The binding site on this FeoA domain protein from Nostocales posed a mixed chemical problem. It offered a strand with backbone groups available for hydrogen bonding, alongside aromatic and aliphatic side chains interspersed with charges of both signs. A binder had to cover the nonpolar surface while accommodating the polar groups around it.

Target sequence: MFTPFTIKGCSLELLKHGEQGIVAFCKIPDEKCRQELIAMGISVGTSITVKEKFPTFQIEVNNISFSIDKEIARVIYVRILDI

Starting design, a 94-residue minibinder: EQTVNGIVVRPEGDRVIVTHDKATLIITRQKVTLTVDGVTFTRKITIKPNIPLEVKVNKDGYITGVASSLKTQTILEDMMFMFIDAVLRAELSN

Predicted complex (target, then binder):
């Protein structure tokens, strides 16, 4: 049996301010990036809210705010929540 | 063959090719390949012959596919996410 599926999502970098996404996967380029994601509690299934994009990219994870580089935001891919 | 917002979906024999600018997504019954700016990502999948290789793109940027297992669906979703991300980045760059 097969089921149609539809994708709505993108990298975290492309979410708009105030948007929320659920991490689907990460394209981790090196161990430094992996350790940063672990330190923020970011893994598959984690909910992330984009708080601000200027002057720095700011997110909220588990009620904690982080300022991250755009390079890190590019490797986190999220499903966009429809609220 | 369909074209939506510069995204071309071309069925070609036992594969489907989805292109936009410098991004190409190729889906066969044994693998899915994404190429963006000359960088290629490949994942192995299994799509049995009785399951249609159907991919559609709508004007809102959603990609629709068909899968009979969660593993195959997850892999296709990941590759389709990266394709959509490449499309959006190309549009931002103008």
């Amino acid at each position: 049996m097969f089921t149609p599926f539809t994708i709505k999502g993108c990298s975290l970098e492309l979410l708009k301010h105030g948007e929320q996404g659920i991490v689907a996967f990460c394209k981790i380029p090196d161990e430094k990036c992996r350790q940063e994601l672990i330190a923020m509690g970011i893994s598959v299934g984690t909910s992330i809210t984009v708080k601000e994009k200027f002057p720095t990219f700011q997110i909220e994870v588990n009620n904690i705010s982080f300022s991250i580089d755009k390079e890190i935001a590019r490797v986190i891919y999220v499903r966009i929540l429809d609220i | 063959e369909q074209t939506v917002n510069g995204i071309v979906v071309r069925p070609e024999g036992d594969r489907v090719i989805v292109t936009h600018d410098k991004a190409t997504l190729i889906i066969t019954r044994q693998k899915v390949t994404l190429t963006v700016d000359g960088v290629t990502f490949t994942r192995k999948i299994t799509i049995k012959p009785n399951i249609p290789l159907e991919v559609k793109v709508n004007k809102d940027g959603y990609i629709t596919g068909v899968a009979s297992s969660l593993k195959t669906q997850t892999i296709l979703e990941d590759m389709m996410f990266m394709f959509i991300d490449a499309v959006l980045r190309a549009e931002l760059s103008n």

All structures and binding effects described here were computed, and would have to be confirmed by experiment. In the starting model, strand 8 of the binder paired with the target's N-terminal strand, and helix 1 lay across the adjoining surface. Each trial was made from, and compared with, the best design up to that point, called the working design.

## Trial 1: F81E

F81E, in helix 1, was predicted to bind more weakly than the starting design and was set aside. The phenylalanine had rested against target I7, G9, A24, F25, V78 and R79, whereas the variant could not be placed reliably. Exchanging a large ring for a carboxylate probably removed hydrophobic contact and brought a charge into a mostly nonpolar patch.

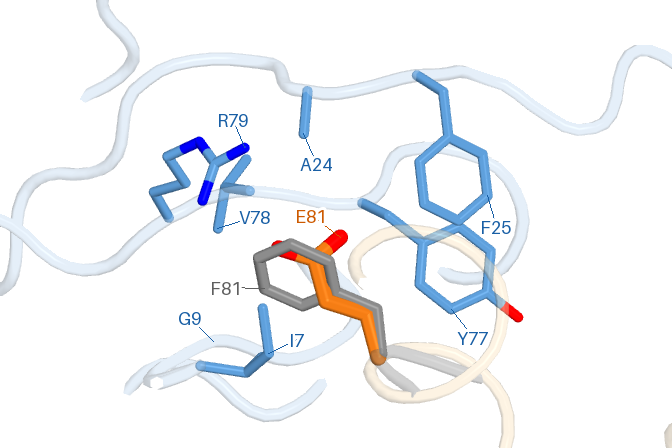
F81E laid onto the earlier design's pose, with the old side chain gray, the new one orange and target residues, including I7, F25 and R79, blue. Each close-up shows one of several predicted models, with close polar atoms joined by dashes; the description keeps to bonds found in a majority of the models.

## Trial 2: V66S/S68M

With V66S/S68M, the design was predicted to bind more weakly, and neither mutation was kept. Binder V66 in strand 8 and S68 in the following loop had both touched target F2. No dependable binding geometry emerged for the variant. Serine may have covered the ring less well, or methionine may have crowded it, but their effects were not separated.

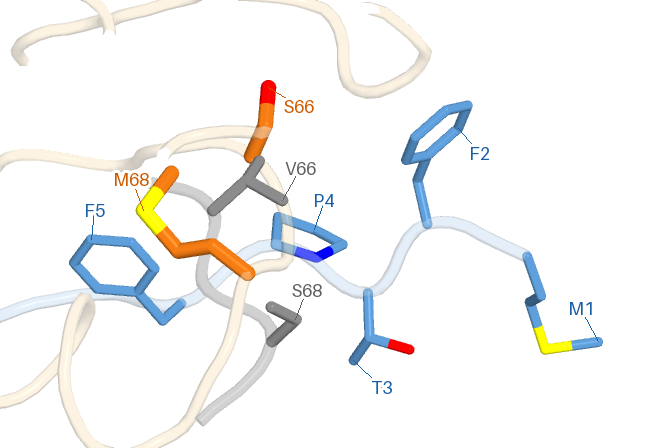
V66S/S68M beside target residues M1 through F5.

## Trial 3: G65I

The strand 8 mutation G65I was dropped because the variant was predicted to bind more weakly. The glycine had formed a backbone hydrogen bond with target F5. The new complex was too uncertain to interpret, although a bulky, β-branched side chain could plausibly have hindered the pairing of the strands.

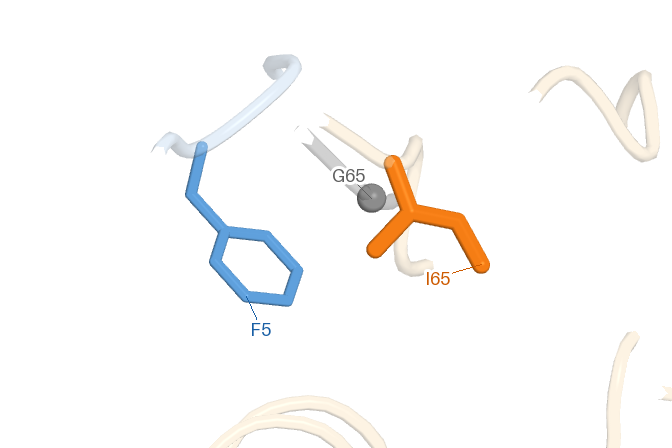
G65I next to target F5.

## Trial 4: I51M/R89K

I51M/R89K was predicted to bind more weakly and was not carried forward. Binder I51, in a loop, had contacted target F2. In helix 1, R89 had hydrogen-bonded to target S11, formed a salt bridge with E13 and lain against L14 and the similarly charged R74. The variant had no reliable placement, and the loss could not be assigned to either mutation.

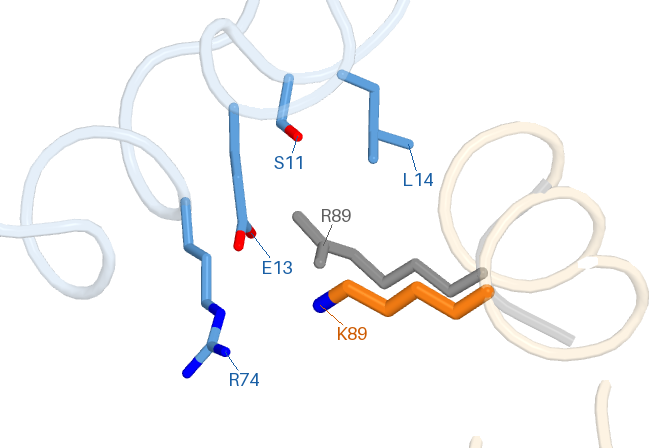
R89K laid onto the earlier design's pose, with target S11, E13, L14 and R74.

## Trial 5: E77D

E77D shortened a side chain in helix 1, and the variant was predicted to bind more weakly. The glutamate had lain along target F5 and I7 while forming a salt bridge with target R79. Aspartate keeps the charge but has less reach and is less favorable in helices. Either could have mattered, though the model was too uncertain to tell. Glutamate was retained.

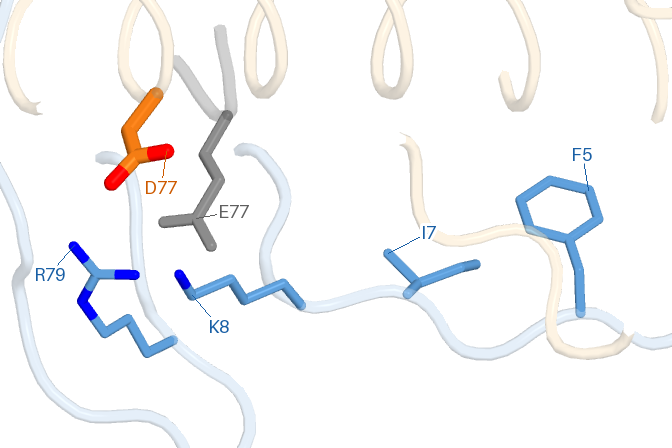
E77D among target F5, I7, K8 and R79.

## Trial 6: D85I

A design carrying D85I in helix 1 was predicted to bind more weakly and was discarded. The aspartate had hydrogen-bonded to both the backbone and the side chain of target S11, and had touched target Y77. An isoleucine side chain cannot make those bonds, which may have contributed, but its contacts could not be established.

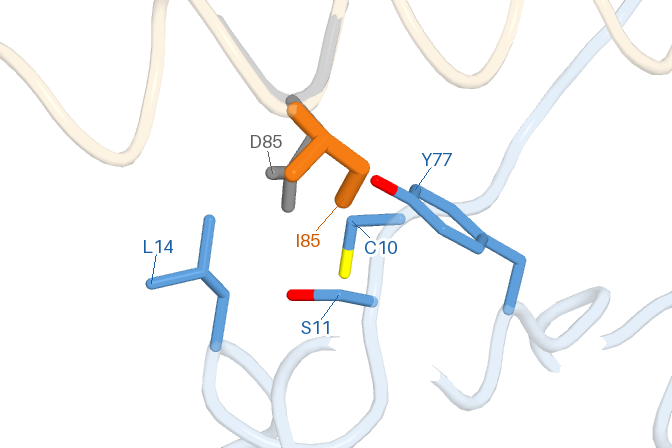
D85I laid onto the earlier design's pose, near target C10, S11, L14 and Y77.

## Trial 7: I84M/L88R

I84M/L88R, both in helix 1, was predicted to bind far more tightly and became the working design. M84 touched target I7, as the isoleucine had. L88 had contacted only target L14, whereas R88 lay against C10 and L14, hydrogen-bonded to the L14 backbone and formed a salt bridge with E19, despite the nearby positive charge of target K16.

Elsewhere, binder I63 gained contact with target I7, and binder L92 with target L14. Binder T64 exchanged its hydrogen bond to target T6 for packing, and binder A67 lost contact with target F5. Arginine's long aliphatic stem and charged tip offered the likeliest explanation for the gain, although this trial did not isolate it.

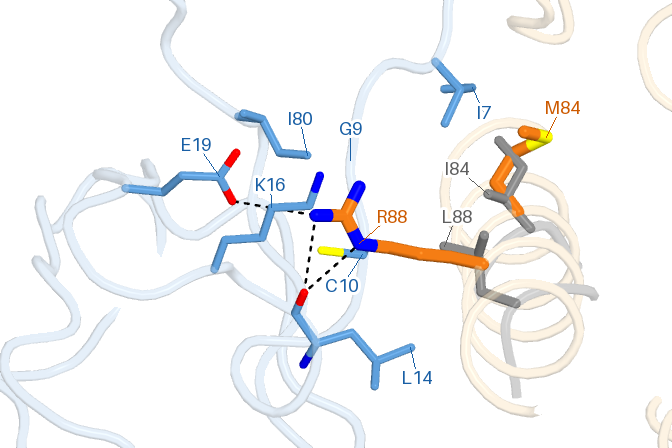
I84M/L88R with target residues including I7, C10, L14, K16 and E19.

## Trial 8: G65V

G65V was predicted to bind far more weakly than the working design, so glycine stayed. Valine preserved the backbone hydrogen bond to target F5 and added side-chain contact with it, but the backbone bond between binder A67 and target T3 disappeared. As suspected for isoleucine, a branched side chain seemed to disturb the strand pairing.

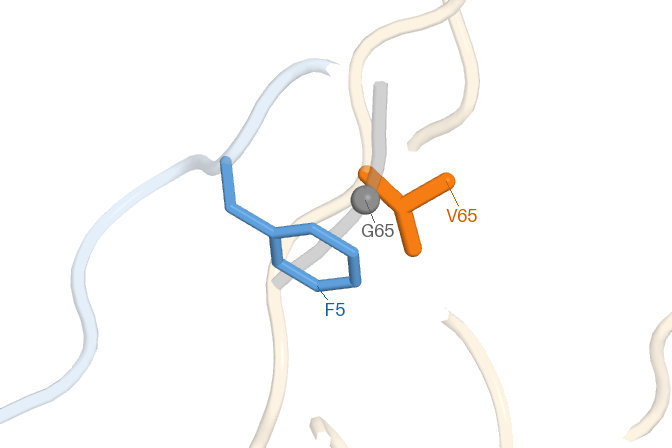
G65V alongside target F5.

## Trial 9: D78E

With D78E in helix 1, the design was predicted to bind more tightly, and the mutation joined I84M/L88R in the working design. Both aspartate and glutamate lay against target F25, and the only other change was that binder M84 no longer touched target I7. The contacts did not explain the gain, though glutamate's greater helix propensity may have helped.

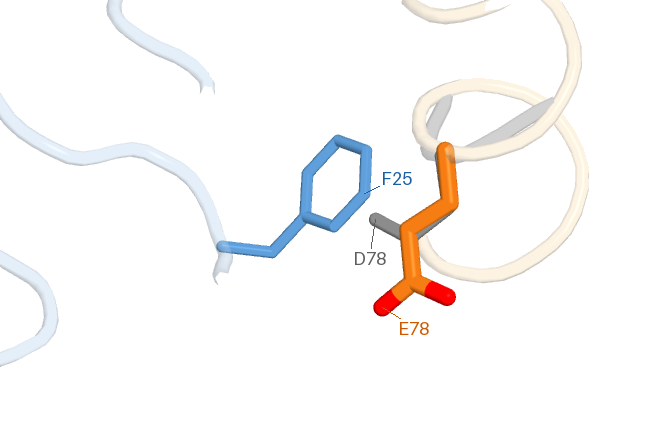
D78E beside target F25.

## Trial 10: G65S

G65S left predicted binding about the same and was not adopted. Serine kept the backbone hydrogen bond to target F5 and also touched that residue, while binder Y62 gained contact with target I7. Unlike valine, it spared the bond between binder A67 and target T3, suggesting room for a small, unbranched side chain.

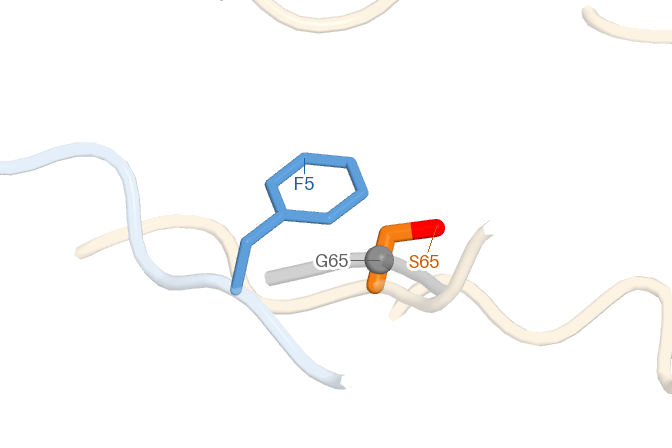
G65S with target F5.

## Trial 11: I63L

The strand 8 variant I63L was predicted to bind about as tightly as the working design, which was retained. Leucine maintained the backbone hydrogen bond to target I7 but lost the packing against it, while binder M84 regained contact there. The backbone interaction appeared to matter more than the precise shape of this side chain.

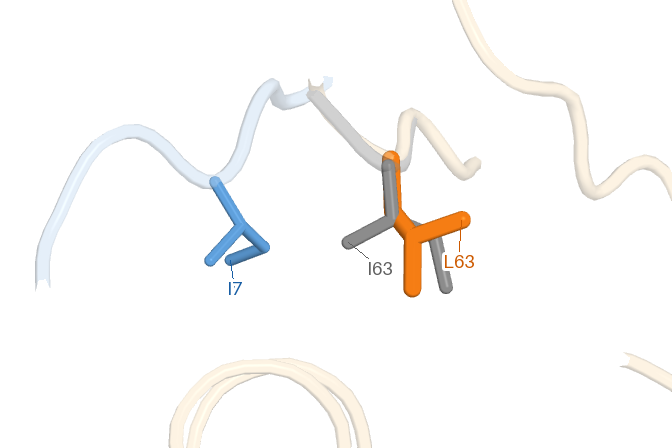
I63L next to target I7.

## Trial 12: V66A/R89K

Predicted binding was essentially unchanged by V66A/R89K, and the pair was not kept. A66 still touched target F2 but no longer P4. K89 stayed against target L14, giving up both the salt bridge with E13 and the proximity to positively charged R74, effects that may have offset each other. This tolerance raised the possibility that I51M had caused the loss in trial 4, although the backgrounds differed.

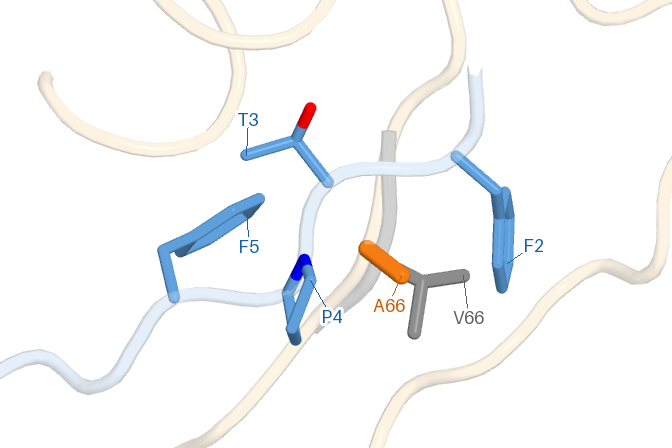
V66A near target F2, T3, P4 and F5.

## Trial 13: D85L

After the mutation D85L, the design was predicted to bind far more weakly, and aspartate was retained. D85 had hydrogen-bonded to target S11 and rested against S11 and Y77, whereas the leucine variant yielded no trustworthy complex. Together with D85I, this suggested that a hydrophobic side chain could not stand in for the small, polar acid.

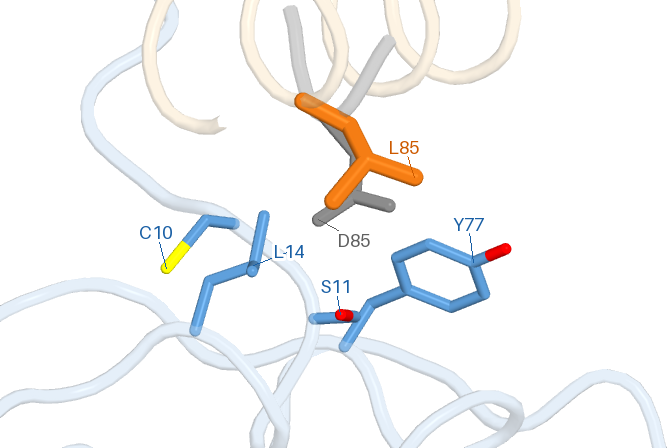
D85L among target C10, S11, L14 and Y77.

## Trial 14: T64S

T64S, in strand 8, made no appreciable difference to predicted binding and was not taken forward. Serine contacted target T6 as threonine had, and binder M84 again reached target I7. The threonine methyl group therefore seemed to contribute little.

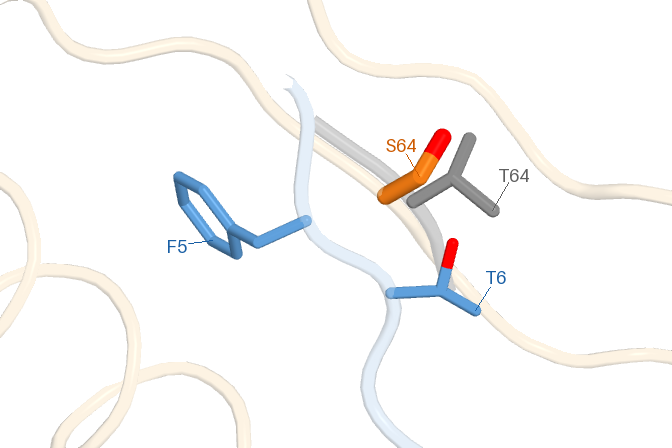
T64S beside target F5 and T6.

## Trial 15: G65Y/R88V

G65Y/R88V was predicted to bind far more weakly and was rejected. Y65 kept the backbone bond to target F5 and pressed against F5 and I7, but binder A67 lost its backbone bond to target T3, and binder L76 lost contact with target F5. V88 touched only target L14, without the arginine's hydrogen bond, salt bridge or C10 contact. Disturbed strand pairing and lost polar contacts could each have contributed.

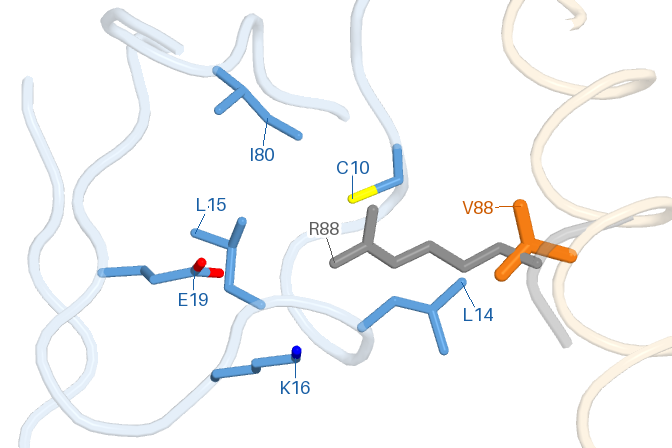
R88V with target residues including C10, L14, K16 and E19.

## Trial 16: Y62H

With Y62H in strand 8, the design was predicted to bind about equally well, and tyrosine stayed. Histidine maintained the contact with target K8 and added one with target T6. Either ring appeared adequate at this end of the strand.

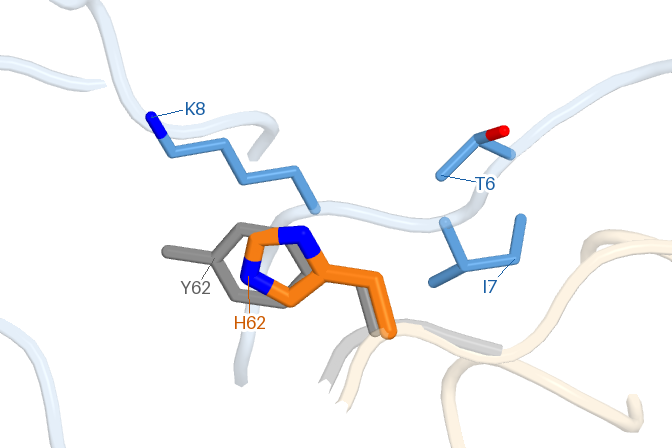
Y62H near target T6, I7 and K8.

## Trial 17: R15K/M82E

R15K/M82E had little effect on predicted binding, and neither mutation was adopted. Binder position 15, in strand 3, made no persistent contact with the target in either form. In helix 1, E82 kept the methionine's contacts with target K27 and Y77 and added a salt bridge to K27. The cost of partly desolvating the new charge may have cancelled that attraction.

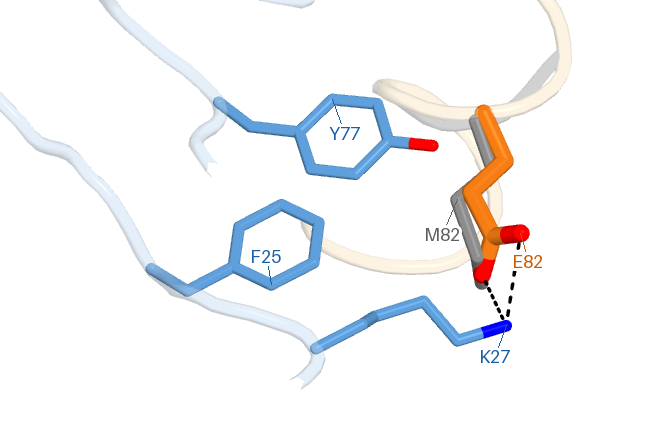
M82E beside target F25, K27 and Y77.

## Trial 18: R88N

The R88N variant was predicted to bind more weakly, so arginine remained. Asparagine only grazed target G9, C10 and L14, forming neither the hydrogen bond to the L14 backbone nor the salt bridge with E19. New contacts elsewhere, including a hydrogen bond from binder R89 to target S11, did not compensate. This single mutation supported the inference that arginine's reach and charge mattered here.

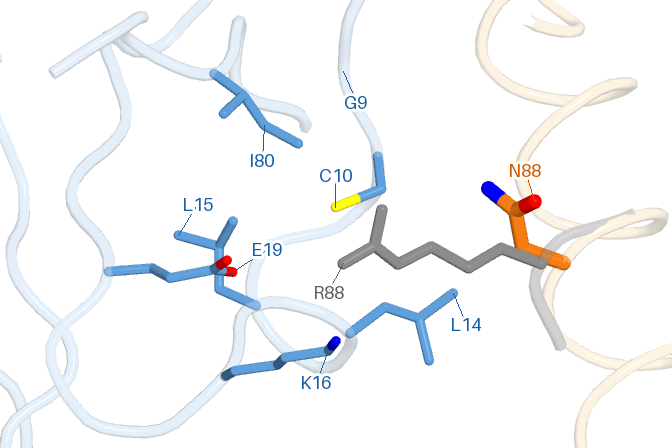
R88N with target residues including G9, C10, L14 and E19.

## Trial 19: D85H

D85H was predicted to bind far more weakly and was not kept. Histidine preserved the aspartate's hydrogen bonds to target S11 and its packing, and added contact with target L14. However, binder R89, one helical turn away, lost its contact with target L14, its salt bridge with E13 and its proximity to R74. The ring may have displaced that arginine, but because V66A/R89K had tolerated losing the bridge, this was probably not the whole cause. A need for aspartate's small size or negative charge fitted all the replacements at position 85.

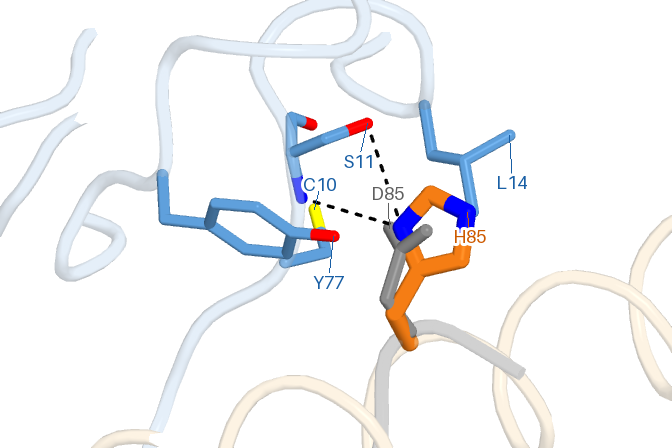
D85H near target C10, S11, L14 and Y77.

## The resulting design

The best design overall carried D78E/I84M/L88R. It was predicted to bind far more tightly than the starting design, and its interface was modelled with confidence.

Final sequence: EQTVNGIVVRPEGDRVIVTHDKATLIITRQKVTLTVDGVTFTRKITIKPNIPLEVKVNKDGYITGVASSLKTQTILEEMMFMFMDAVRRAELSN

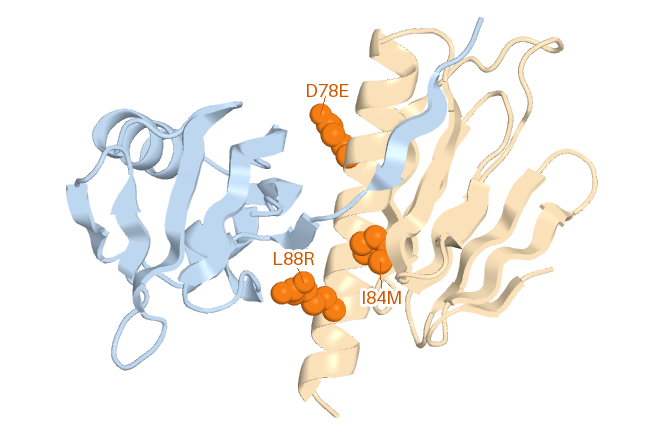
The whole final complex, with the target pale blue, the binder pale orange and the side chains changed by D78E/I84M/L88R as orange spheres.

## What the target wanted from a binder

The predictions favored a binder strand paired through the backbones of positions 63, 65 and 67 with target I7, F5 and T3. Position 65 needed to be small, with glycine or serine accepted, and branched or bulky residues there were best avoided. Positions 62, 63 and 64 tolerated conservative mutations.

Along the helix, the predictions favored aromatic F81 on the patch around target I7 and F25, and compact, acidic D85 at target S11. They also favored long, positive R88 reaching the target's L14 backbone and E19. Glutamate was preferred to aspartate both at binder position 77, opposite target R79, and at 78, beside target F25. The changes to avoid were an acid at 81, a hydrophobic residue or histidine at 85, and a short side chain at 88. Added contacts alone did not ensure tighter predicted binding, particularly when neighboring interactions were lost.